Substitutions in an antibody Fv directed at a DUF6894 family protein

The binder, an antibody Fv, covered one face of a helix, the neighbouring strand and the C-terminal segment of a DUF6894 family protein from Microvirga massiliensis. This surface combined hydrophobic side chains with charged and polar neighbours. All structures and binding outcomes were computational estimates, and none was measured.

Target sequence: MARFYFHLVGAHDVIPDKDGLEVGSLAETLAEVLKAIEELRRDNPSTSTEWRGWRLDVADQSGAVAFSINLDRFLQ

Starting Fv: VH: QVQLQQSGAEVKKPGESLKISCEASGYTFTKYWIGWVRQMPGKGLEWMGIIYPGDGDTRYSPPFQGQVTITADRSITTAYLEWSSLKASDTAMYYCARSDSSPFPSYFGPWGQGTLVTVSS VL: DIQMTQSPDSLAVSLGERATINCESSQTLLDDWVNLYGLAWYQQKPGQPPKLLISWTSFRESGVPDRFSGSGSGTSFTLTISSLQAEDVAVYYCQQARSEPVTFGQGTRLEIK

Predicted complex (target, then binder):
Amino acid sequence: MARFYFHLVGAHDVIPDKDGLEVGSLAETLAEVLKAIEELRRDNPSTSTEWRGWRLDVADQSGAVAFSINLDRFLQ
Amino acid sequence: QVQLQQSGAEVKKPGESLKISCEASGYTFTKYWIGWVRQMPGKGLEWMGIIYPGDGDTRYSPPFQGQVTITADRSITTAYLEWSSLKASDTAMYYCARSDSSPFPSYFGPWGQGTLVTVSS
Amino acid sequence: DIQMTQSPDSLAVSLGERATINCESSQTLLDDWVNLYGLAWYQQKPGQPPKLLISWTSFRESGVPDRFSGSGSGTSFTLTISSLQAEDVAVYYCQQARSEPVTFGQGTRLEIK
């Protein structure tokens, strides 16, 4: 288990995750995040326009980014 | 907790039909893909196809398109692999496996224990 | 289709030594959505189903020992076992998860020297 932080990063804004979450598996976490994003997009079809220039950075306690997800990227 | 329980070994003759099953438990059946993988005796792994039980979206690897049918029954959380007419070359171990990736099938775990199908005259 | 080629076909490594298995794809496995490479490694022991070891090139699955590590980029990927144990004798497969049809490497048999 290790603590990871889920920061929303835009061109001019950062919405930091101050609390973080204990993560047992990065693979499971990535799968869960992708499912959550897919559900949000299904519920709000304009999300690709609203999220232009935004990404989700998943970082460890040192601030090193383990992976990033481009929120304005189409899956296809 | 997550388990995929496959039906037992089968011994068949060429031309016979067969439907083998993969019963899922320990998770929400309609929210994950289930794939089928063939392993011929002494050979590697071959992806046959995959189904999303939530909406029935089914995809086949080209060699298996039209050769087998993959289905799912949501009411008993079971996926199936079916042949209408078996060939001796269908002799193999068949695994079902869950895929966590969305919207593309990508990584398989957990796996069923396998169903050995033997087709001989 | 993306072709997956493993090397070597088999290898023998002494207990406690490093084992290295390579996998090459015919096309890049980069997934631009997550900026990660869609490559997995599986271990299969005789009479058992495959077991997922590593996803996304380097993400170790829960319960997999730290001696297993994955690396690579583009079309070239590596599974490393830093200190070989007796229970690591198996056939190892790479698998691309970037495009349909899903394809596996032909397998690499790992033995104790």
């Amino acid at each position: 288990m290790a603590r990871f932080y889920f920061h929303l990063v835009g061109a001019h804004d950062v919405i930091p995750d101050k609390d973080g979450l204990e993560v047992g598996s990065l693979a499971e976490t990535l799968a869960e995040v992708l499912k959550a994003i897919e559900e949000l997009r299904r519920d709000n079809p304009s999300t690709s326009t609203e999220w232009r220039g935004w990404r989700l950075d998943v970082a460890d306690q040192s601030g090193a980014v383990a992976f990033s997800i481009n929120l304005d990227r189409f899956l296809q | 907790q997550v388990q995929l329980q496959q039906s037992g070994a089968e011994v068949k003759k060429p031309g016979e039909s067969l439907k083998i099953s993969c019963e899922a438990s320990g998770y929400t059946f309609t929210k994950y893909w289930i794939g089928w993988v063939r392993q011929m005796p002494g050979k590697g792994l071959e992806w046959m196809g995959i189904i999303y039980p939530g909406d029935g979206d089914t995809r086949y690897s080209p060699p298996f398109q039209g050769q087998v049918t993959i289905t799912a029954d949501r009411s008993i959380t079971t996926a199936y692999l079916e042949w209408s007419s078996l060939k001796a070359s269908d002799t193999a171990m068949y695994y079902c496996a869950r895929s966590d990736s969305s919207p593309f099938p990508s990584y398989f775990g957990p796996w069923g224990q396998g169903t050995l199908v033997t087709v001989s005259s | 289709d993306i072709q997956m080629t493993q090397s070597p076909d088999s290898l023998a490594v002494s207990l406690g030594e490093r084992a290295t298995i390579n996998c090459e794809s015919s096309q890049t496995l980069l997934d631009d959505w997550v900026n990660l490479y869609g490559l997995a490694w599986y271990q299969q022991k005789p009479g058992q189903p495959p077991k997922l070891l590593i996803s996304w090139t380097s993400f170790r699955e829960s319960g997999v020992p730290d001696r297993f590590s994955g690396s690579g980029s583009g079309t070239s990927f590596t599974l490393t076992i830093s200190s070989l144990q007796a229970e690591d004798v198996a056939v190892y497969y790479c698998q691309q998860a970037r495009s349909e049809p899903v394809t596996f490497g032909q397998g690499t048999r790992l033995e104790i020297k």

Binder residues are marked HC (heavy chain) or LC (light chain), and unmarked residues belong to the target. Numbering is sequential along each chain and follows no antibody scheme.

At the start, LC Trp56 and LC Phe59 in CDR-L2 together covered Leu26, Ala27, Leu30 and Phe67. CDR-L1 hydrogen-bonded to Asn70 on the strand, while CDR-H3 touched Ala31 and Leu75. Each round was built on and compared with the baseline, the best design up to that point.

Round 1. HC Ser102Arg ranked about level with the baseline and was not kept. This CDR-H3 serine had only grazed Glu38. The arginine lay against Leu34, and HC Pro103 gained contact with Glu38, but the added packing brought no predicted benefit.

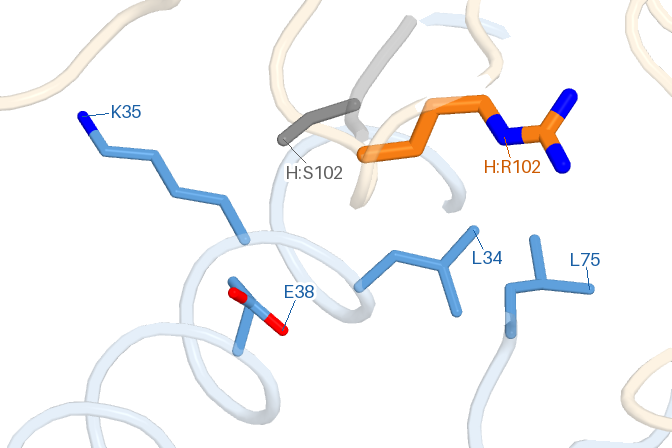
HC Ser102Arg is shown with Leu34, Lys35, Glu38 and Leu75, with the old side chain gray, the new one orange and target residues blue. Dashes in these pictures mark polar contacts in a single prediction; the discussion ignores those that don't recur across predictions.

Round 2. LC Ser55Asp was predicted to bind worse. The framework serine had sat just within reach of Ala27, and the aspartate variant could not be placed reliably. A charge may be poorly tolerated beside this nonpolar part of the helix.

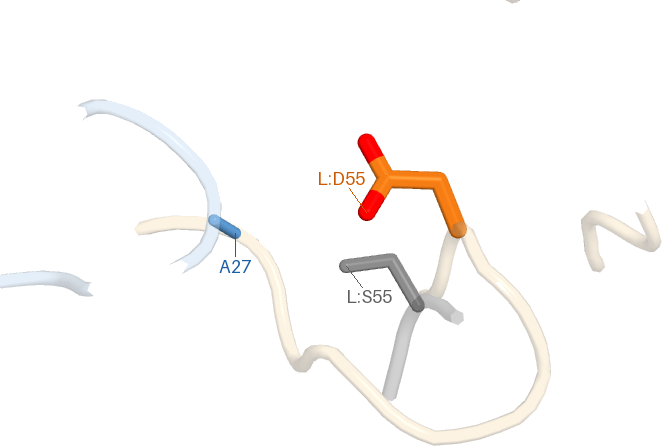
LC Ser55Asp is shown with Ala27.

Round 3. LC Phe59Ile ranked lower. The phenylalanine had bridged Leu26, Ala27 and Leu30 on the helix and Phe67 on the strand, whereas isoleucine gave no dependable complex. Hydrophobicity alone therefore seemed insufficient here.

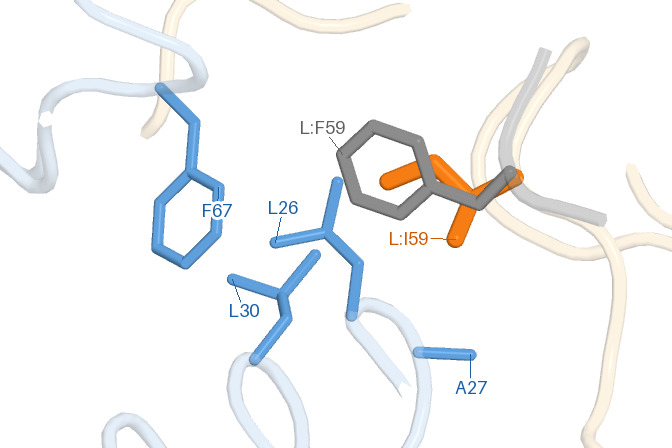
LC Phe59Ile is shown with Leu26, Ala27, Leu30 and Phe67.

Round 4. HC Pro103Phe was expected to reduce affinity. The proline had rested on Leu75, and the variant's binding mode was uncertain. Added bulk or loss of proline's backbone restraint may have disturbed CDR-H3.

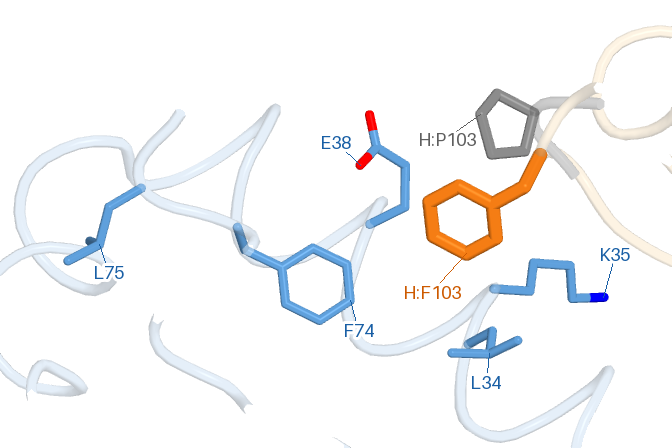
HC Pro103Phe is shown with Leu34, Glu38, Phe74 and Leu75.

Round 5. LC Asp31Asn ranked higher and became the baseline. Neither side chain at this CDR-L1 position made a consistent target contact. HC Phe104 gained packing against Leu34, while LC Trp33 lost its contacts with Leu34 and Ile69 and a hydrogen bond to the Asn70 backbone. Removing the charge may have acted indirectly, but the contacts did not explain the gain.

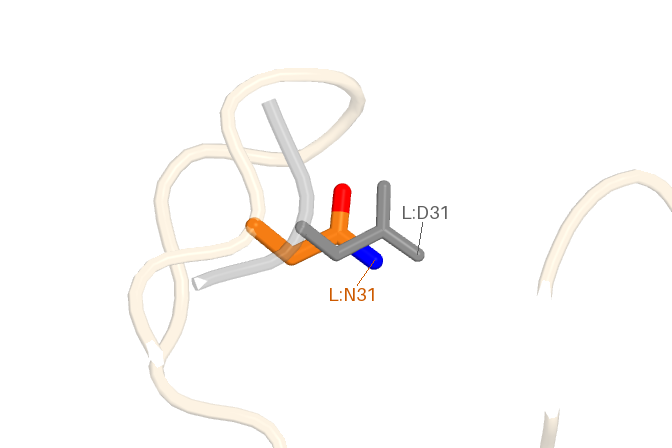
LC Asp31Asn is shown with no target residue near enough to draw.

Round 6. HC Ser101Tyr + LC Trp33Tyr + LC Glu61His was predicted to improve binding, and all three were carried forward. HC position 101 had no stable target contact before or after. LC Tyr33 preserved the tryptophan's main-chain hydrogen bond with Asn70 and its packing against Arg73 and Phe74. In CDR-L2, LC His61 settled against Ala27, which the glutamate had only brushed, and LC Ser62 gained a hydrogen bond to Glu28. LC Leu36 lost contact with Phe67. Removing a negative charge near Glu28 plausibly helped, although no substitution was tested alone.

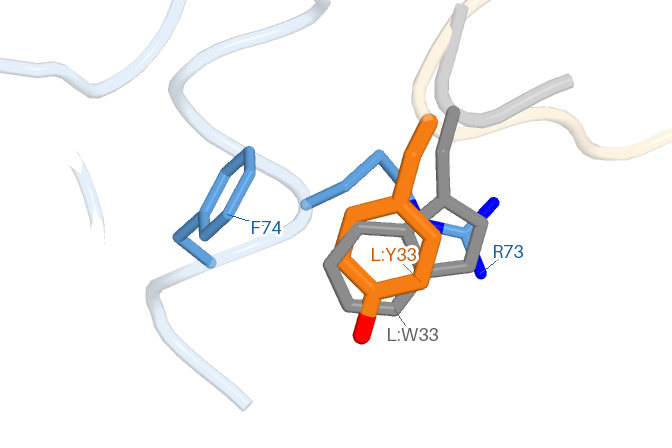
LC Trp33Tyr is shown with Arg73 and Phe74.

Round 7. LC Phe59Asn ranked far worse, and no reliable complex emerged. A small polar amide was probably a poor replacement for the ring that had covered Leu26, Ala27, Leu30 and Phe67.

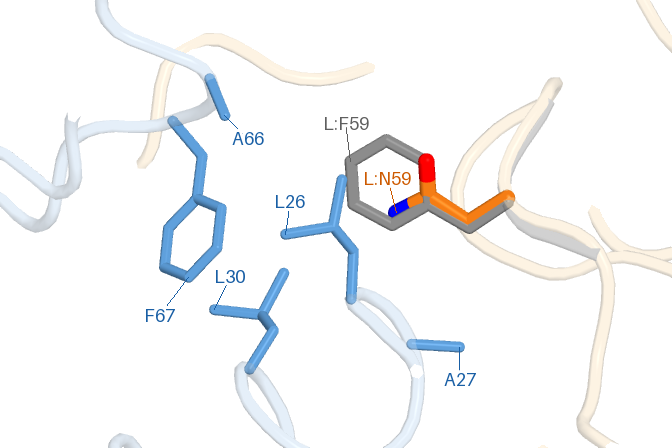
LC Phe59Asn is laid onto the earlier design's pose beside Leu26, Ala27, Leu30 and Phe67.

Round 8. LC Phe59Val was predicted to bind far worse. Valine kept Ala27 but gave up Leu26, Leu30 and Phe67. LC His61 also lost Ala27, and LC Ser62 lost its hydrogen bond to Glu28, suggesting that the short side chain unsettled the surrounding loop.

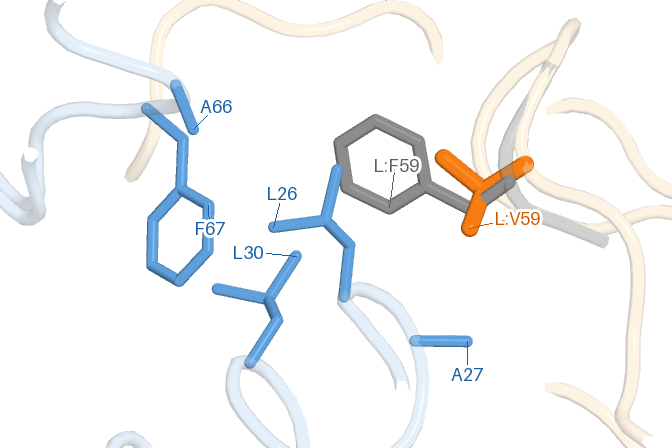
LC Phe59Val is shown with Leu26, Ala27, Leu30 and Phe67.

Round 9. LC Phe59Leu was expected to enhance affinity and entered the baseline. Leucine retained Leu26 and Ala27 while releasing Leu30 and Phe67. In CDR-L1, LC Leu36 regained Phe67 and LC Val34 packed against Leu34. Leucine branches farther from the backbone than isoleucine or valine, as phenylalanine does, so it may have fitted the helix while leaving more room for CDR-L1.

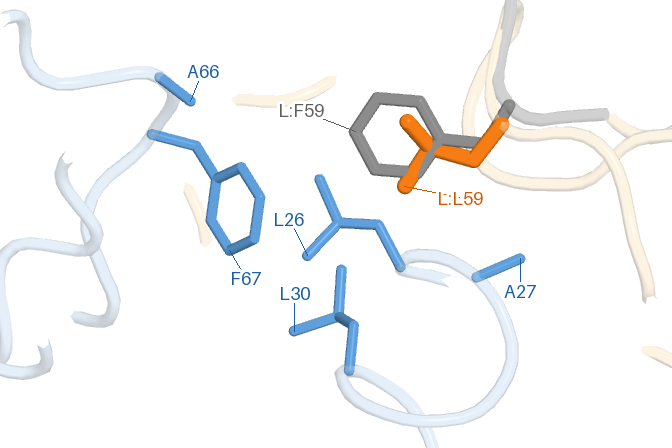
LC Phe59Leu is shown with Leu26, Ala27, Leu30 and Phe67.

Round 10. HC Pro105Leu ranked far lower. Neither residue engaged the target consistently, but HC Ser102 lost a hydrogen bond to Glu38. The proline may have supported the interface by shaping CDR-H3.

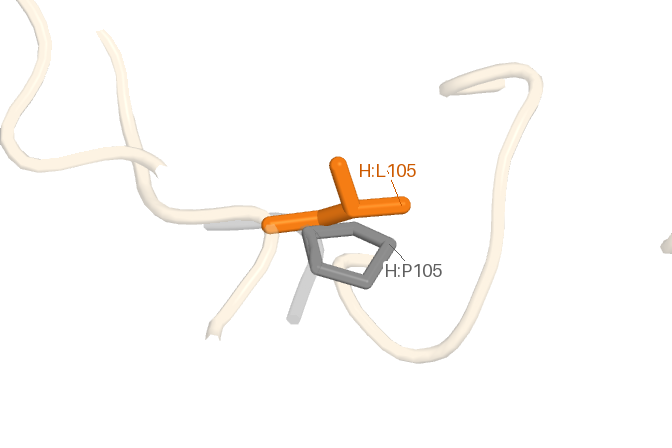
HC Pro105Leu is shown with no target residue in drawing range.

Round 11. HC Ser102Tyr left predicted binding essentially unchanged, and the serine stayed. Its hydrogen bonds to Glu38 and Arg42 gave way to a bond from tyrosine to the Ala31 backbone and packing against Leu34 and Lys35. HC Tyr52 also lost contact with Arg42. The gains and losses apparently offset each other.

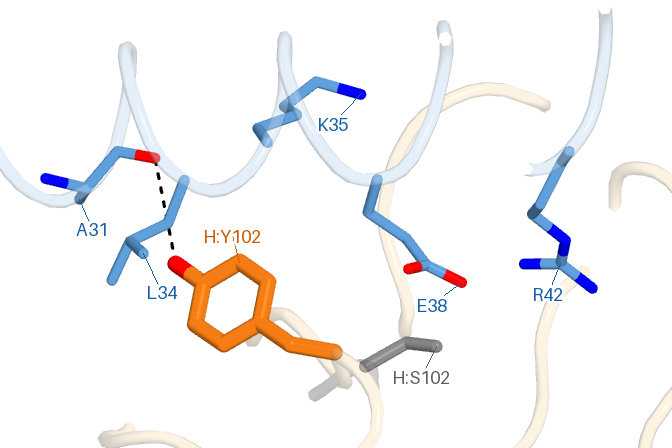
HC Ser102Tyr is shown with Ala31, Leu34, Lys35, Glu38 and Arg42.

Round 12. LC Leu36Arg + LC Leu59Val + LC Arg60Met was predicted to impair binding severely. LC Arg36 kept Phe67 and added a hydrogen bond to the Ala66 backbone. LC Val59 held Ala27 but exchanged Leu26 for Phe67. The backbone hydrogen bond from LC Arg60 to Ser25 disappeared, and the methionine only skimmed Ala27. LC Trp56 moved from Leu30 to Phe67, LC Val34 lost Leu34, and HC Tyr52 lost Arg42. Contact thus shifted away from the helix. Valine was a plausible contributor given round 8, but the effects could not be separated.

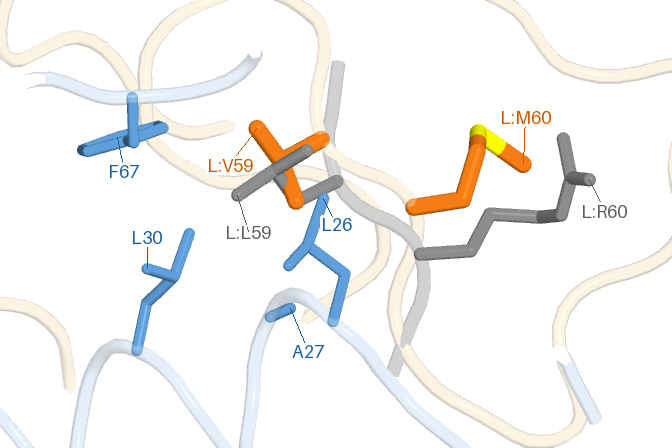
LC Leu59Val + LC Arg60Met is shown with Leu26, Ala27, Leu30 and Phe67.

Round 13. HC Pro103Phe, repeated on the current baseline, ranked far worse. The proline now lay against Glu38 and Phe74, and the variant again lacked a trustworthy placement. The larger ring may not have fitted against the helix.

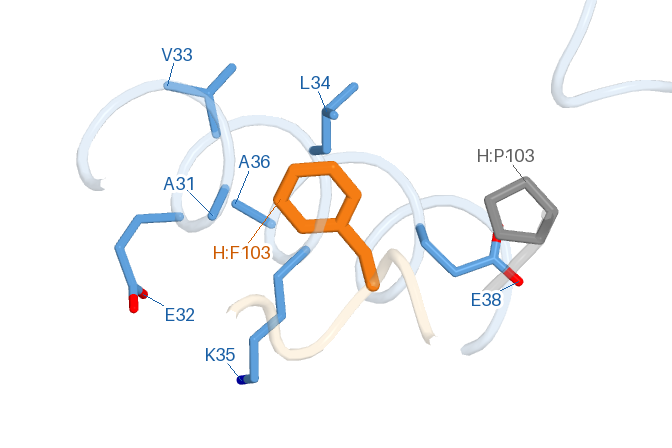
HC Pro103Phe is laid onto the earlier design's pose beside Ala31, Leu34, Lys35 and Glu38.

Round 14. HC Asp100Gly was expected to reduce affinity sharply. The aspartate had made only marginal contact with Ala31 and Lys35, yet the variant could not be positioned with confidence. Glycine may have loosened CDR-H3 or removed a favorable charge near Lys35.

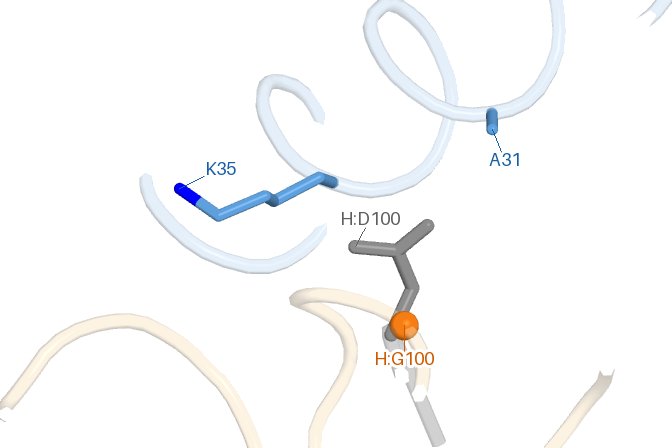
HC Asp100Gly is laid onto the earlier design's pose beside Ala31 and Lys35.

Round 15. LC Asn35Ser was predicted to bind better and was adopted. The asparagine had lightly touched Ser68 and Asn70. The serine hydrogen-bonded to the Ser68 backbone through both its main chain and its side chain. Its smaller size probably let CDR-L1 pair more closely with the strand.

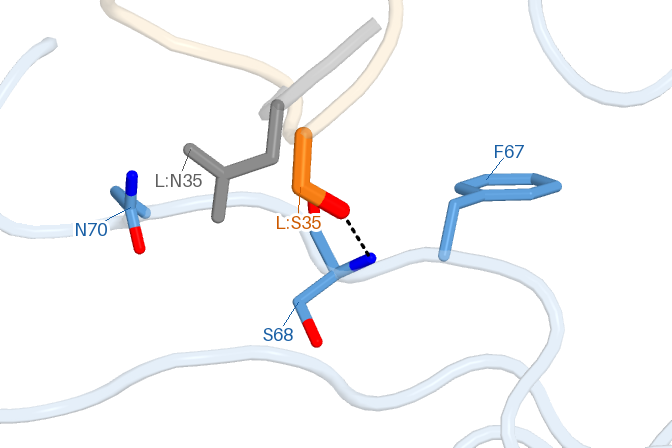
LC Asn35Ser is shown with Phe67, Ser68 and Asn70.

Round 16. HC Pro105Leu, retested on this baseline, again ranked far lower. The position still had no lasting target contact, and HC Asp55 even gained a salt bridge with Arg42. The contacts did not account for the drop, which was consistent with a structural role for the proline.

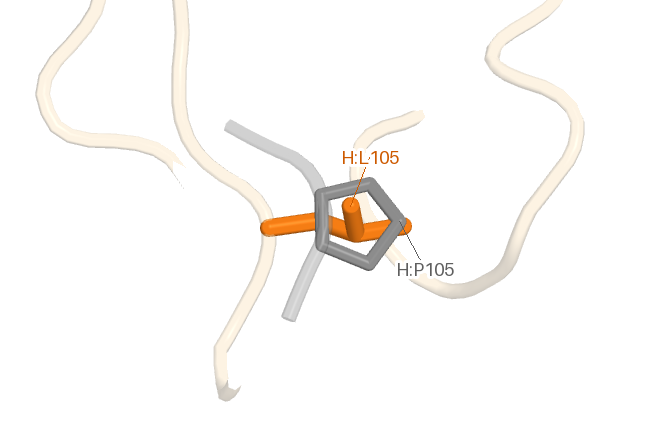
HC Pro105Leu is shown with no target residue close enough to include.

Round 17. HC Pro103Ala was predicted to bind much worse. Alanine lost the proline's packing against Phe74 and scarcely reached Glu38. New contacts from HC Tyr101 to Ala31 and Leu34, and a backbone hydrogen bond from LC Arg60 to Ser25, did not compensate. Since both larger and smaller replacements ranked lower, proline's particular shape or rigidity probably mattered.

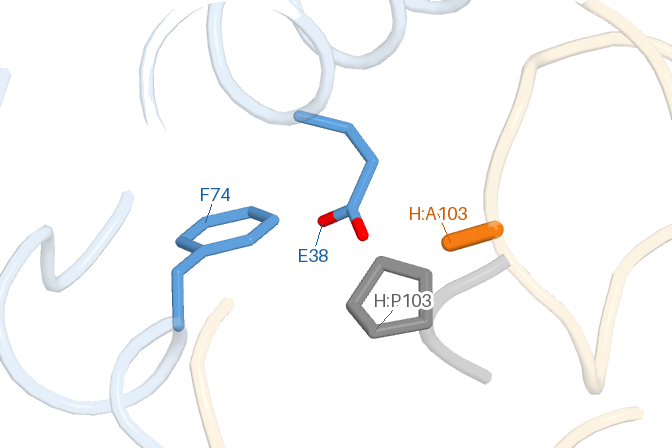
HC Pro103Ala is shown with Glu38 and Phe74.

The best design came from round 15. It ranked far better than the start, and its interface was predicted with confidence. It carried HC Ser101Tyr + LC Asp31Asn + LC Trp33Tyr + LC Asn35Ser + LC Phe59Leu + LC Glu61His.

Final Fv: VH: QVQLQQSGAEVKKPGESLKISCEASGYTFTKYWIGWVRQMPGKGLEWMGIIYPGDGDTRYSPPFQGQVTITADRSITTAYLEWSSLKASDTAMYYCARSDYSPFPSYFGPWGQGTLVTVSS VL: DIQMTQSPDSLAVSLGERATINCESSQTLLNDYVSLYGLAWYQQKPGQPPKLLISWTSLRHSGVPDRFSGSGSGTSFTLTISSLQAEDVAVYYCQQARSEPVTFGQGTRLEIK

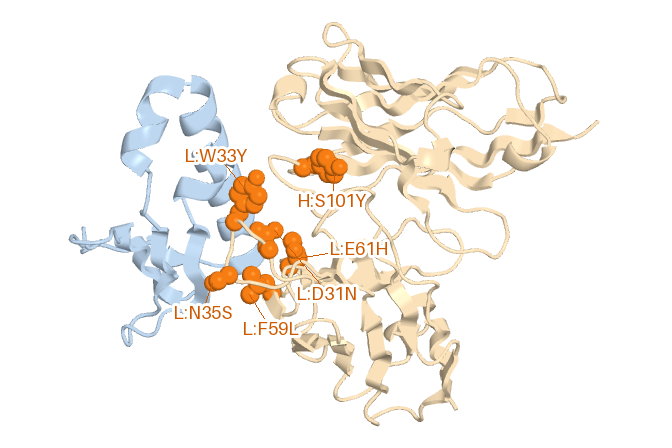
The final complex is shown with the target pale blue, the binder pale orange and side chains that differ from the start as orange spheres.

Overall, the predictions favored a light chain that engaged both strand and helix. Along the strand, they favored backbone pairing with Ser68 and Asn70, through a small serine at LC 35 and an aromatic residue at LC 33 that also covered Arg73 and Phe74. Nonpolar LC Val34, LC Leu36 and LC Trp56 met Leu34, Phe67 and Leu30, respectively. Against Leu26 and Ala27, LC 59 did best as leucine, followed by phenylalanine. Neutral asparagine was preferred to aspartate at LC 31, while LC His61 beside Ala27 was supported only as part of a combination.

In the heavy chain, the predictions favored keeping HC Pro103 against Glu38 and Phe74, along with HC Asp100 and HC Pro105 despite their minimal contact. HC 102 accepted arginine or tyrosine without benefit. The changes to avoid, according to these predictions, were β-branched or polar residues at LC 59, aspartate at LC 55, and substitutions likely to loosen or reshape CDR-H3.